Biochemist: The target is a hemerythrin domain-containing protein from Roseateles, possibly just one domain of it.

Target sequence: MTQTKADIKADTKVGAKPGSKTSAAKPDAIALLKADHEAVSQLFAEYENTRAVKAKKALVAEICIALSVHAQIEEEIFYPEFKAALKDNFLVPEATVEHAGVKGLIAELRGAEPNGEMYGAKVKVLSEYVKHHVKEEQNEMFPKAKASSLDMAELGARMAARKVDLLAQNV

Starting minibinder: DPRDRALEMLMAQVMRIIRNIRRLRRRNRDGNDPQIRMLRRELKYYLEILRAVKRARRRRRRRRRQ

Predicted complex (target, then binder):
């Protein structure tokens, strides 16, 4: 079938999810993770353009859920497979420490007043920390995973199924 | 056929998402709930892929008659 490559990619401009998820039948693990990174980046940008306190609170709740689910699928599936396949002793431990920092900021936001000056500062710091963590993953870990013997389509399927189960749980 | 297997996997993922939305709604969570909104976004994504795969499958069947 020749139509799916061009037409599917043309359909990817809806905006709610990154276009990489609408490519061919099964997005791989890296495409899924990059799509999550882009979705969170868009939520942070949306927060910056939002004035209403209630809407800010809703955006932060969504960001916190998205980051928690994303970190969990990495820790449960992607990181163990990467560590084993590449015999990694540094990138996964570093990313895990960075995840702990992100989780700490999430916990602070969930306990904070949504319209105080400290709340906005915490969201900004979280945004910058996530940006740094994402850059390190995409520049170092992901290229090594792509060059490895890992089955990215199989990992992607496992991660996609787990993601939607986690989204239905108390995260 | 790998493309039939892909169709089955997409259908399974769509059904998984629907079941998860139903689970949250049974716990009195409404459409403004961020988890339900996120699951609906996932559902839209996989439905778009599923629709594209079904269109491609139909077009292959028509071409084979020629």
């Amino acid at each position: 079938m020749t139509q799916t490559k061009a037409d599917i990619k043309a359909d990817t401009k809806v905006g709610a999810k990154p276009g990489s998820k609408t490519s061919a039948a099964k997005p791989d693990a890296i495409a899924l993770l990059k799509a999550d990174h882009e979705a969170v980046s868009q939520l942070f940008a949306e927060y910056e353009n939002t004035r209403a306190v209630k809407a800010k609170k809703a955006l932060v709740a969504e960001i916190c859920i998205a980051l928690s689910v994303h970190a969990q699928i990495e820790e449960e599936i992607f990181y163990p497979e990467f560590k084993a396949a590449l015999k990694d002793n540094f990138l996964v431990p570093e990313a895990t420490v960075e995840h702990a920092g992100v989780k700490g900021l999430i916990a602070e936001l969930r306990g904070a007043e949504p319209n105080g000056e400290m709340y906005g500062a915490k969201v900004k710091v979280l945004s910058e920390y996530v940006k740094h963590h994402v850059k390190e993953e995409q520049n170092e870990m992901f290229p090594k995973a792509k060059a490895s013997s890992l089955d990215m389509a199989e990992l992607g399927a496992r991660m996609a199924a787990r993601k939607v189960d986690l989204l239905a749980q108390n995260v | 056929d790998p493309r039939d297997r892909a169709l089955e996997m997409l259908m399974a993922q769509v059904m998984r998402i629907i079941r998860n939305i139903r689970r949250l709604r049974r716990r009195n969570r409404d459409g403004n709930d961020p988890q339900i909104r996120m699951l609906r976004r996932e559902l839209k994504y996989y439905l778009e892929i599923l629709r594209a795969v079904k269109r491609a499958r139909r077009r292959r069947r028509r071409r084979r008659r020629q």

Structural biologist: Every structure and binding outcome here comes from computation, and nothing has been measured.

Biochemist: Is A6G/L24R an upgrade?

Structural biologist: No, a large predicted downgrade. In the binder's first helix, Ala6 grazes target Ala25 and Leu24 rests on target Ala168. The variant has no reliable docking position. Glycine can loosen a helix, and arginine puts a charge on a nonpolar contact, so either could contribute. The starting sequence remains the working design.

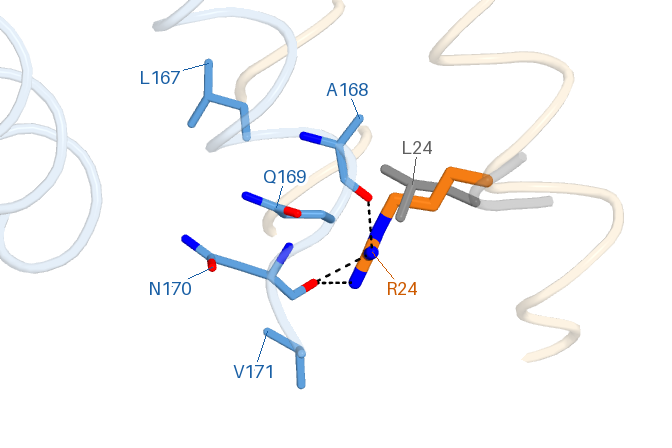
L24R near target Leu167, Ala168 and Gln169, with the old side chain gray, the new one orange and target residues blue. Throughout, dashed lines are the polar contacts of just the one model drawn; the discussion ignores those that don't recur across predictions.

Biochemist: If M38K/V53M were made, would binding suffer?

Structural biologist: Yes, predicted binding suffers badly. Met38, in the binder's second helix, lies against target Glu62, Ile65, Ala66 and Leu167, while Val53 brushes target Ala25. The binder docks differently, with neither new residue holding a contact. That largely nonpolar patch probably suits a charged lysine poorly.

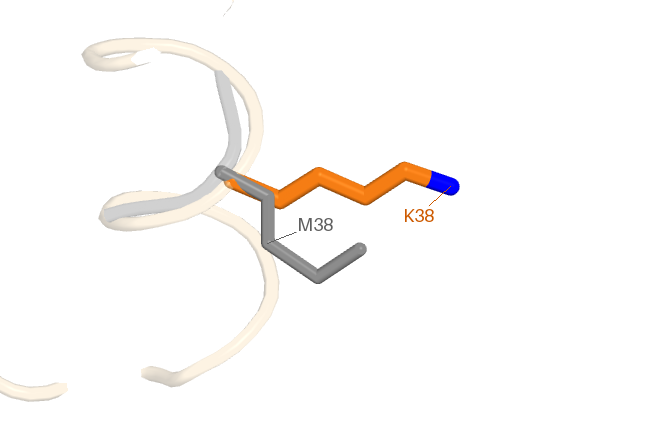
M38K, with the old binder overlaid on the new pose and no target residue near enough to draw.

Biochemist: Which way does Y45F/I49M shift affinity?

Structural biologist: Downward; predicted affinity drops. Binder Tyr45 leans on target Lys21 and Thr22, but phenylalanine finds no lasting partner. Binder Ile49 only skims that loop, whereas methionine settles against target Lys26 and Pro27. The binder moves, and the new packing apparently fails to compensate.

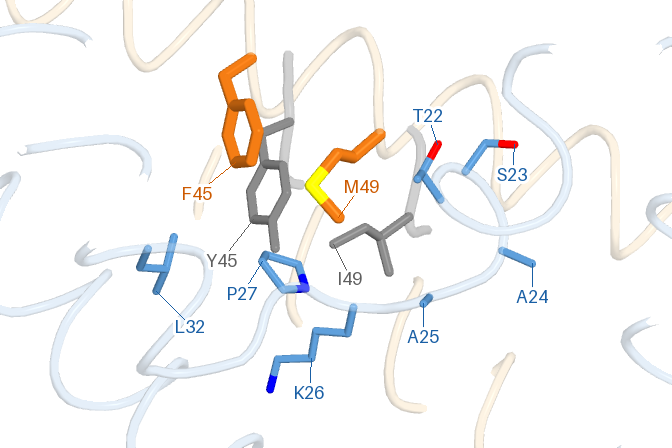
Y45F/I49M beside the target loop from Thr22 to Pro27.

Biochemist: Can I order P2R/M38L without worrying about losing binding?

Structural biologist: Yes, binding is predicted to improve, and this becomes the working design. Binder position 2 holds no contact before or after. Leu38 keeps methionine's four partners, and being less flexible may fit them at lower cost, though neither substitution is tested alone. As the binder shifts, its Leu10 reaches target Lys26, and its Pro34 and Arg37 gain packing on target Ala61 and Glu62, respectively. Binder Asn20 loses its hydrogen bonds to target Val164 and Asp165.

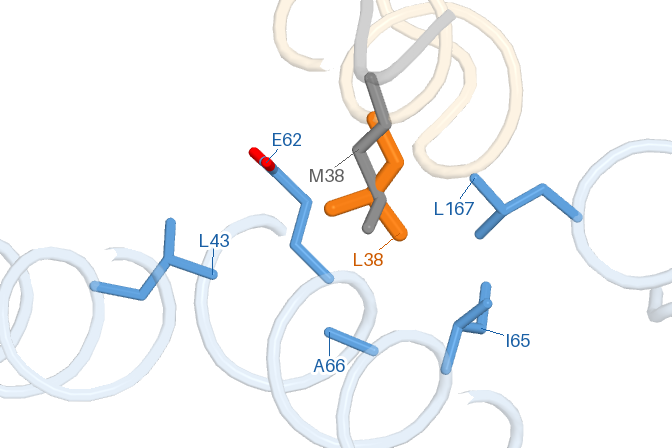
M38L among target Glu62, Ile65, Ala66 and Leu167.

Biochemist: Is R23K/R59I predicted to improve on the working design?

Structural biologist: No, they are roughly equal, so the working design stands. Binder Arg23 has only a glancing contact with target Ala168, which lysine drops, and position 59 engages nothing either way. Binder Asn20 regains its hydrogen bonds while packing on target Lys26 and Pro27 thins, perhaps an even trade.

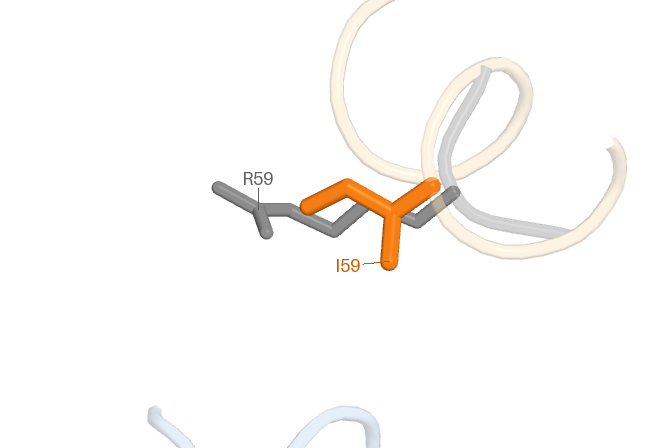
R59I, with the old binder superimposed on the new pose and no target residue within drawing range.

Biochemist: Should R23E/L38A bind worse than the working design?

Structural biologist: Yes, far worse in the prediction. Where binder Leu38 covers four target residues, alanine hardly reaches Glu62 and Leu167, and binder Pro34 also comes off target Ile65. An underfilled patch is a plausible cause, although Glu23 also reverses a binder charge and loses the faint contact with target Ala168.

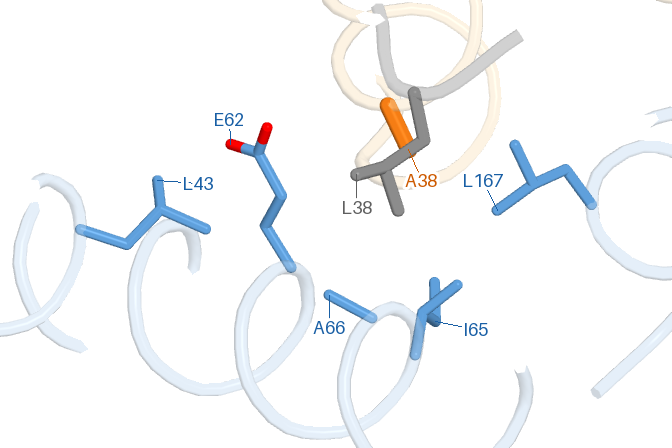
L38A facing target Glu62, Ile65, Ala66 and Leu167.

Biochemist: Would L10E/R59Y be an upgrade?

Structural biologist: No, a steep computed downgrade. Binder Leu10 lies against target Lys26. Glutamate might seem a natural partner for lysine, but it forms no stable contact, and the binder docks another way. Leucine may be using the lysine's hydrocarbon stem. Binder position 59 stays unengaged.

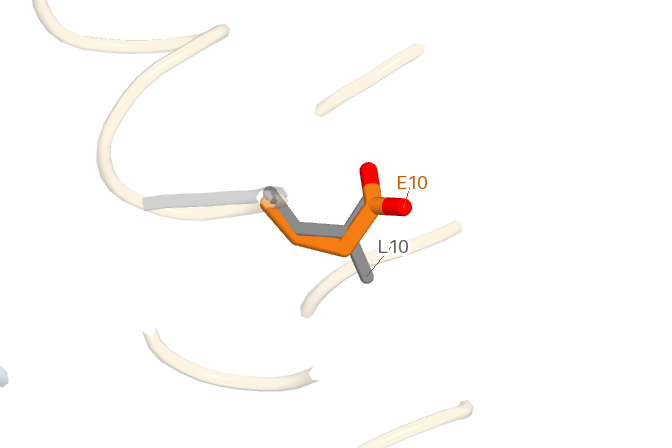
L10E, with the old binder laid over the new pose and no target residue close enough to show.

Biochemist: Would binding suffer with Q35T/I49V?

Structural biologist: Yes, it is predicted to suffer. Binder Gln35 hydrogen-bonds to the backbone of target Leu167, while the shorter threonine merely packs there. Trimming binder Ile49 to valine loses target Pro27, and binder Arg2 ends up near the like charge of target Lys26. Both substitutions may cost reach.

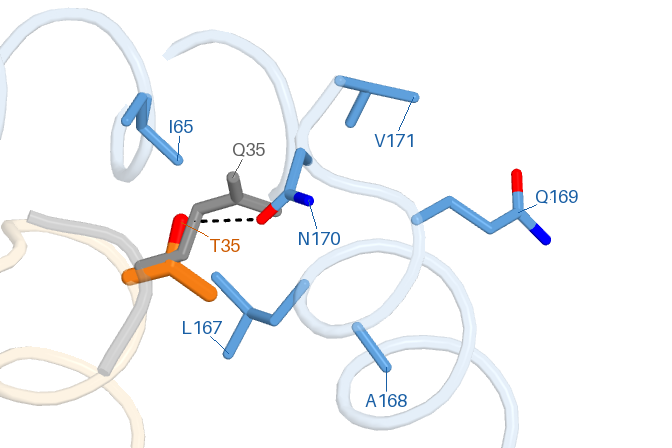
Q35T near target Ile65, Leu167 and Gln169.

Biochemist: In which direction does R23A/A52Y move affinity?

Structural biologist: Downward, by the prediction. Binder Ala23 gives up arginine's light touch on target Ala168. Binder Ala52 skims target Ser23 and Ala24, whereas tyrosine reaches target Lys9. The binder shifts and its Val53 leaves target Ala24, so the bulky ring may disturb the existing fit.

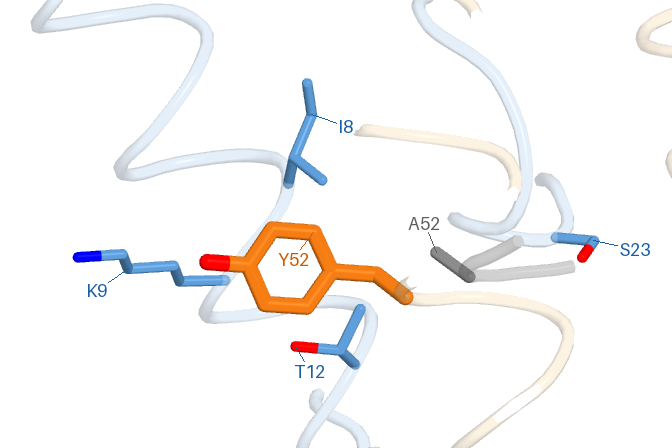
A52Y with target Ile8, Lys9, Thr12 and Ser23.

Biochemist: Can I order P34E/R55E without risking binding?

Structural biologist: No, predicted binding falls sharply. Pro34, near the start of the binder's second helix, nestles against target Ala61, Glu62 and Ile65. Glutamate holds none of them, and the docking changes. Repulsion from target Glu62 is a reasonable guess, but R55E also reverses a charge, albeit at a position with no regular contact.

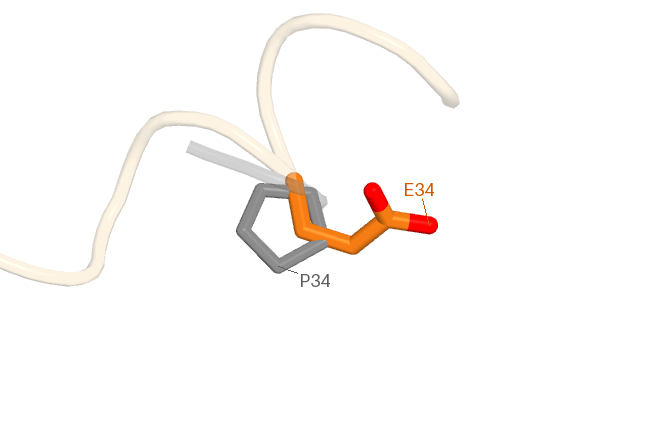
P34E, with the old binder overlaid on the new pose and no target residue near enough to appear.

Biochemist: Does A6G/Q13L come out ahead of the working design?

Structural biologist: No, it is predicted to be about level and isn't carried forward. Binder Gly6 loses a marginal contact with target Lys26. Binder Leu13 cannot make glutamine's hydrogen bond to the backbone of target Ala160, but packs against both Ala160 and Val164, and binder Asn20 recovers its hydrogen bonds. Glycine is tolerated here, which points suspicion at L24R in the first step.

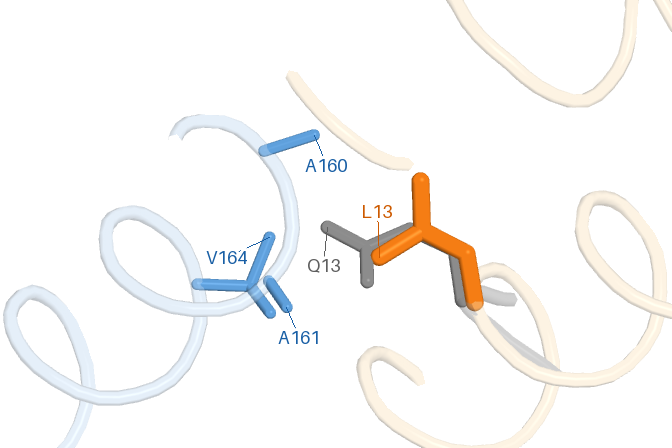
Q13L against target Ala160, Ala161 and Val164.

Biochemist: Should R16G/Y45F bind worse than the working design?

Structural biologist: No, about the same in the prediction, and the working design stays. Glycine removes binder Arg16's packing on target Ala161 and Val164. Binder Phe45 keeps tyrosine's contacts with target Pro27, Leu32 and Ala35, and adds Thr2 and Gln3. In this arrangement, the ring seems to matter more than its hydroxyl.

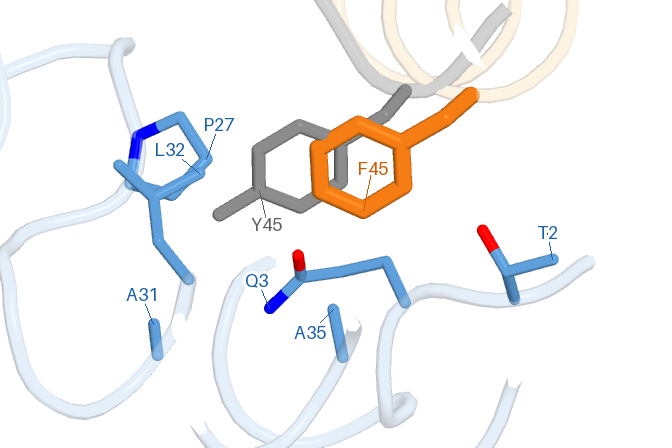
Y45F among target Thr2, Gln3, Pro27, Leu32 and Ala35.

Biochemist: Does L10M/L24S count as an upgrade?

Structural biologist: No, a major predicted downgrade. Binder Met10 touches target Pro27 instead of Lys26, and Ser24 loses leucine's slight contact with target Ala168. Binder Met9 also leaves Lys26, while Tyr45 and Ile49 leave Pro27. The weakened hold on that target loop may explain it, though either substitution could be responsible.

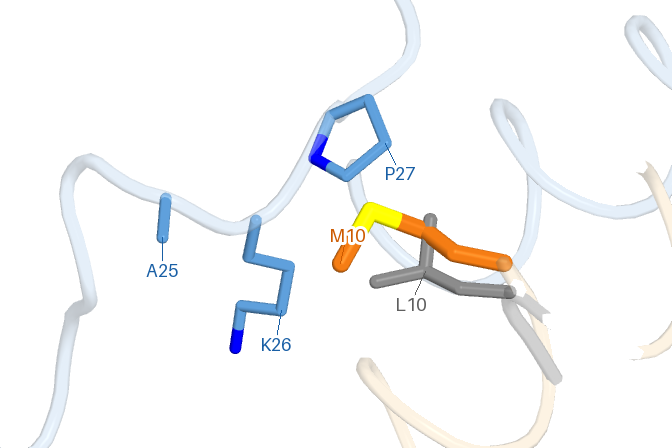
L10M beside target Ala25, Lys26 and Pro27.

Biochemist: If Y46L/I49N were made, would binding suffer?

Structural biologist: Yes, severely, according to the prediction. Binder Tyr46 and Ile49 both press on target Pro27. Leu46 lets go and the polar Asn49 scarcely reaches it. The binder shifts, also losing packing on target Lys26 and the hydrogen bond to target Ala160. Proline's nonpolar ring probably favors the original hydrophobic cover.

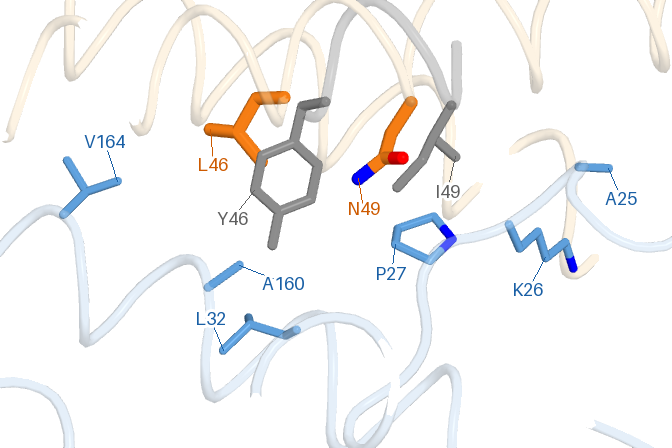
Y46L/I49N around target Lys26, Pro27 and Leu32.

Biochemist: Where does L38V/I49L send affinity?

Structural biologist: Far downward, as modelled. Binder Val38 keeps three of leucine's partners but misses target Ala66. Binder Leu49 still meets target Pro27, yet the binder moves, its Met9 and Leu10 leaving target Lys26 and its Pro34 leaving target Ile65. Shape seems to matter beyond hydrophobicity, at one or both positions.

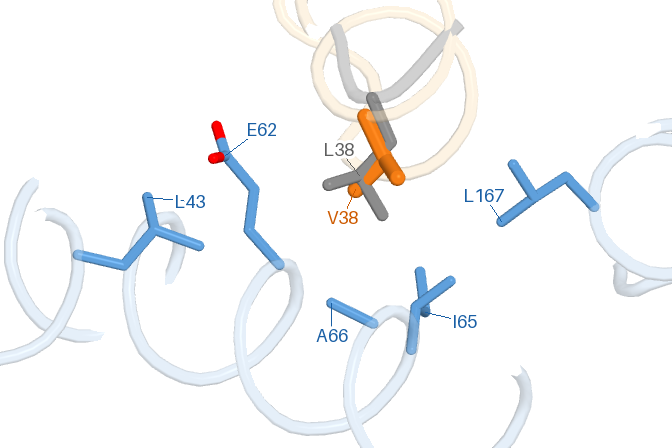
L38V facing target Glu62, Ile65, Ala66 and Leu167.

Biochemist: Is L24S/R59K safe to order?

Structural biologist: No, predicted binding drops heavily. Binder Ser24 again loses target Ala168, and packing on target Ala24, Lys26 and Pro27 erodes as the binder shifts. R59K keeps the charge at a binder position without stable contacts, so L24S is the likelier cause, though leucine's faint contact hardly explains so large a loss.

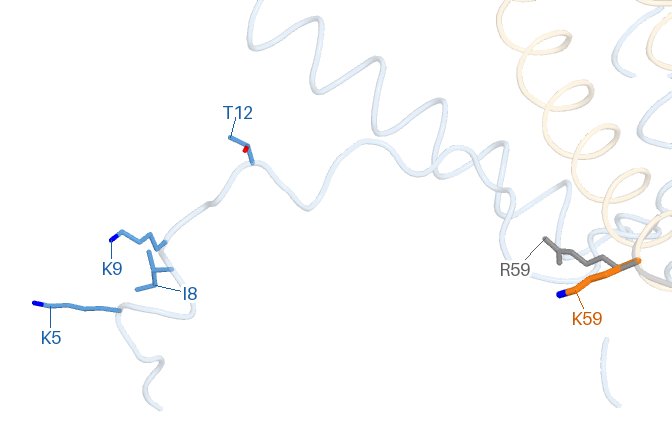
R59K with target Lys5, Ile8, Lys9 and Thr12.

Biochemist: Is I17F/L24I predicted to beat the working design?

Structural biologist: No, it is predicted to fall far behind. Binder Ile17 sits against target Val164 and Leu24 grazes target Ala168, but the variant cannot be placed with confidence. Phenylalanine may be too bulky, or isoleucine's branching may suit the helix less well. There are no trustworthy new contacts to decide between them.

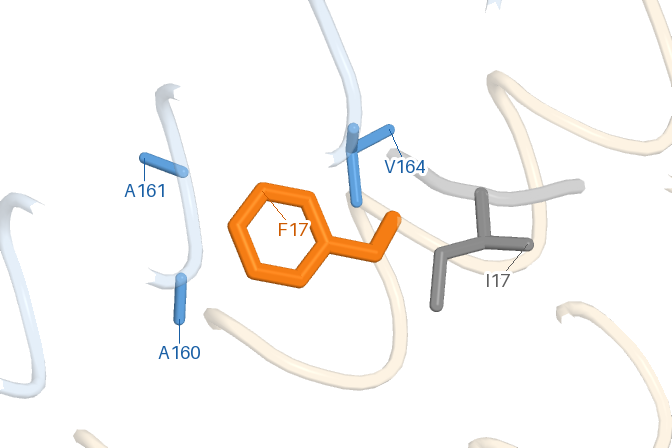
I17F near target Ala160, Ala161 and Val164, with the variant laid onto the earlier design's pose.

Biochemist: Should R16A/N20A bind worse than the working design?

Structural biologist: No, it is predicted to bind better, and it becomes the working design. Binder Arg16 packs against target Ala161 and Val164, and Asn20 against target Ala168. The alanines only brush this surface, and binder Ile17 loses Val164 too, so these contacts don't explain the gain. Alanine favors helices, and may steady the first one or let it settle more comfortably.

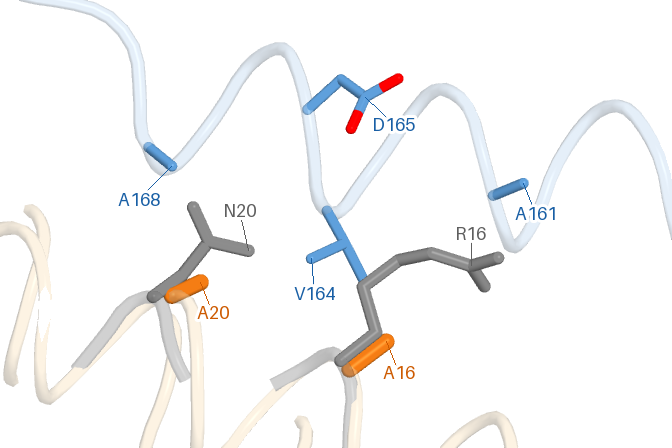
R16A/N20A opposite target Ala161, Val164, Asp165 and Ala168.

Biochemist: Which design is best overall?

Structural biologist: That one, carrying P2R/R16A/N20A/M38L. It is predicted to bind better than the start, with a confidently modelled interface.

Final sequence: DRRDRALEMLMAQVMAIIRAIRRLRRRNRDGNDPQIRLLRRELKYYLEILRAVKRARRRRRRRRRQ

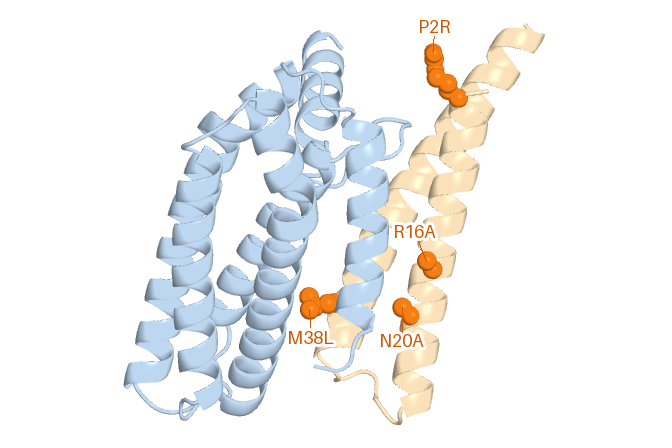
The whole final complex, with the target pale blue, the binder pale orange and the side chains that differ from the start as orange spheres.

Biochemist: What does this target want from a binder?

Structural biologist: The predictions favor hydrophobic cover on two patches, bearing in mind that every substitution comes paired with another. At target Ala61, Glu62, Ile65, Ala66 and Leu167, they favor binder Pro34 and Leu38, with Leu39 alongside. Methionine is workable at 38, but designs with alanine, valine or lysine fare badly. At target Lys26 and Pro27, they favor binder Met9, Leu10, Tyr46 and Ile49, plus an aromatic ring at 45 that extends to target Leu32 and Ala35.

Polar contacts surround these patches. In the final model, binder Arg37 pairs with target Glu62, binder Arg41 with target Glu46 and Glu62, and binder Glu42 with target Lys163. Binder Gln35 hydrogen-bonds to the backbone of target Leu167 and Gln169, and binder Arg27 and Arg29 to target Asn170. Binder Gln13 bonds to the backbone of target Ala160, though leucine appears tolerated there.

The predictions also favor alanines together at binder positions 16 and 20, and keeping Leu24 against target Ala168, since every design replacing it fares much worse. They argue against putting charges at binder positions 10, 34 or 38, shrinking the side chains that fill the two patches, or assuming that one hydrophobic residue can stand in for another.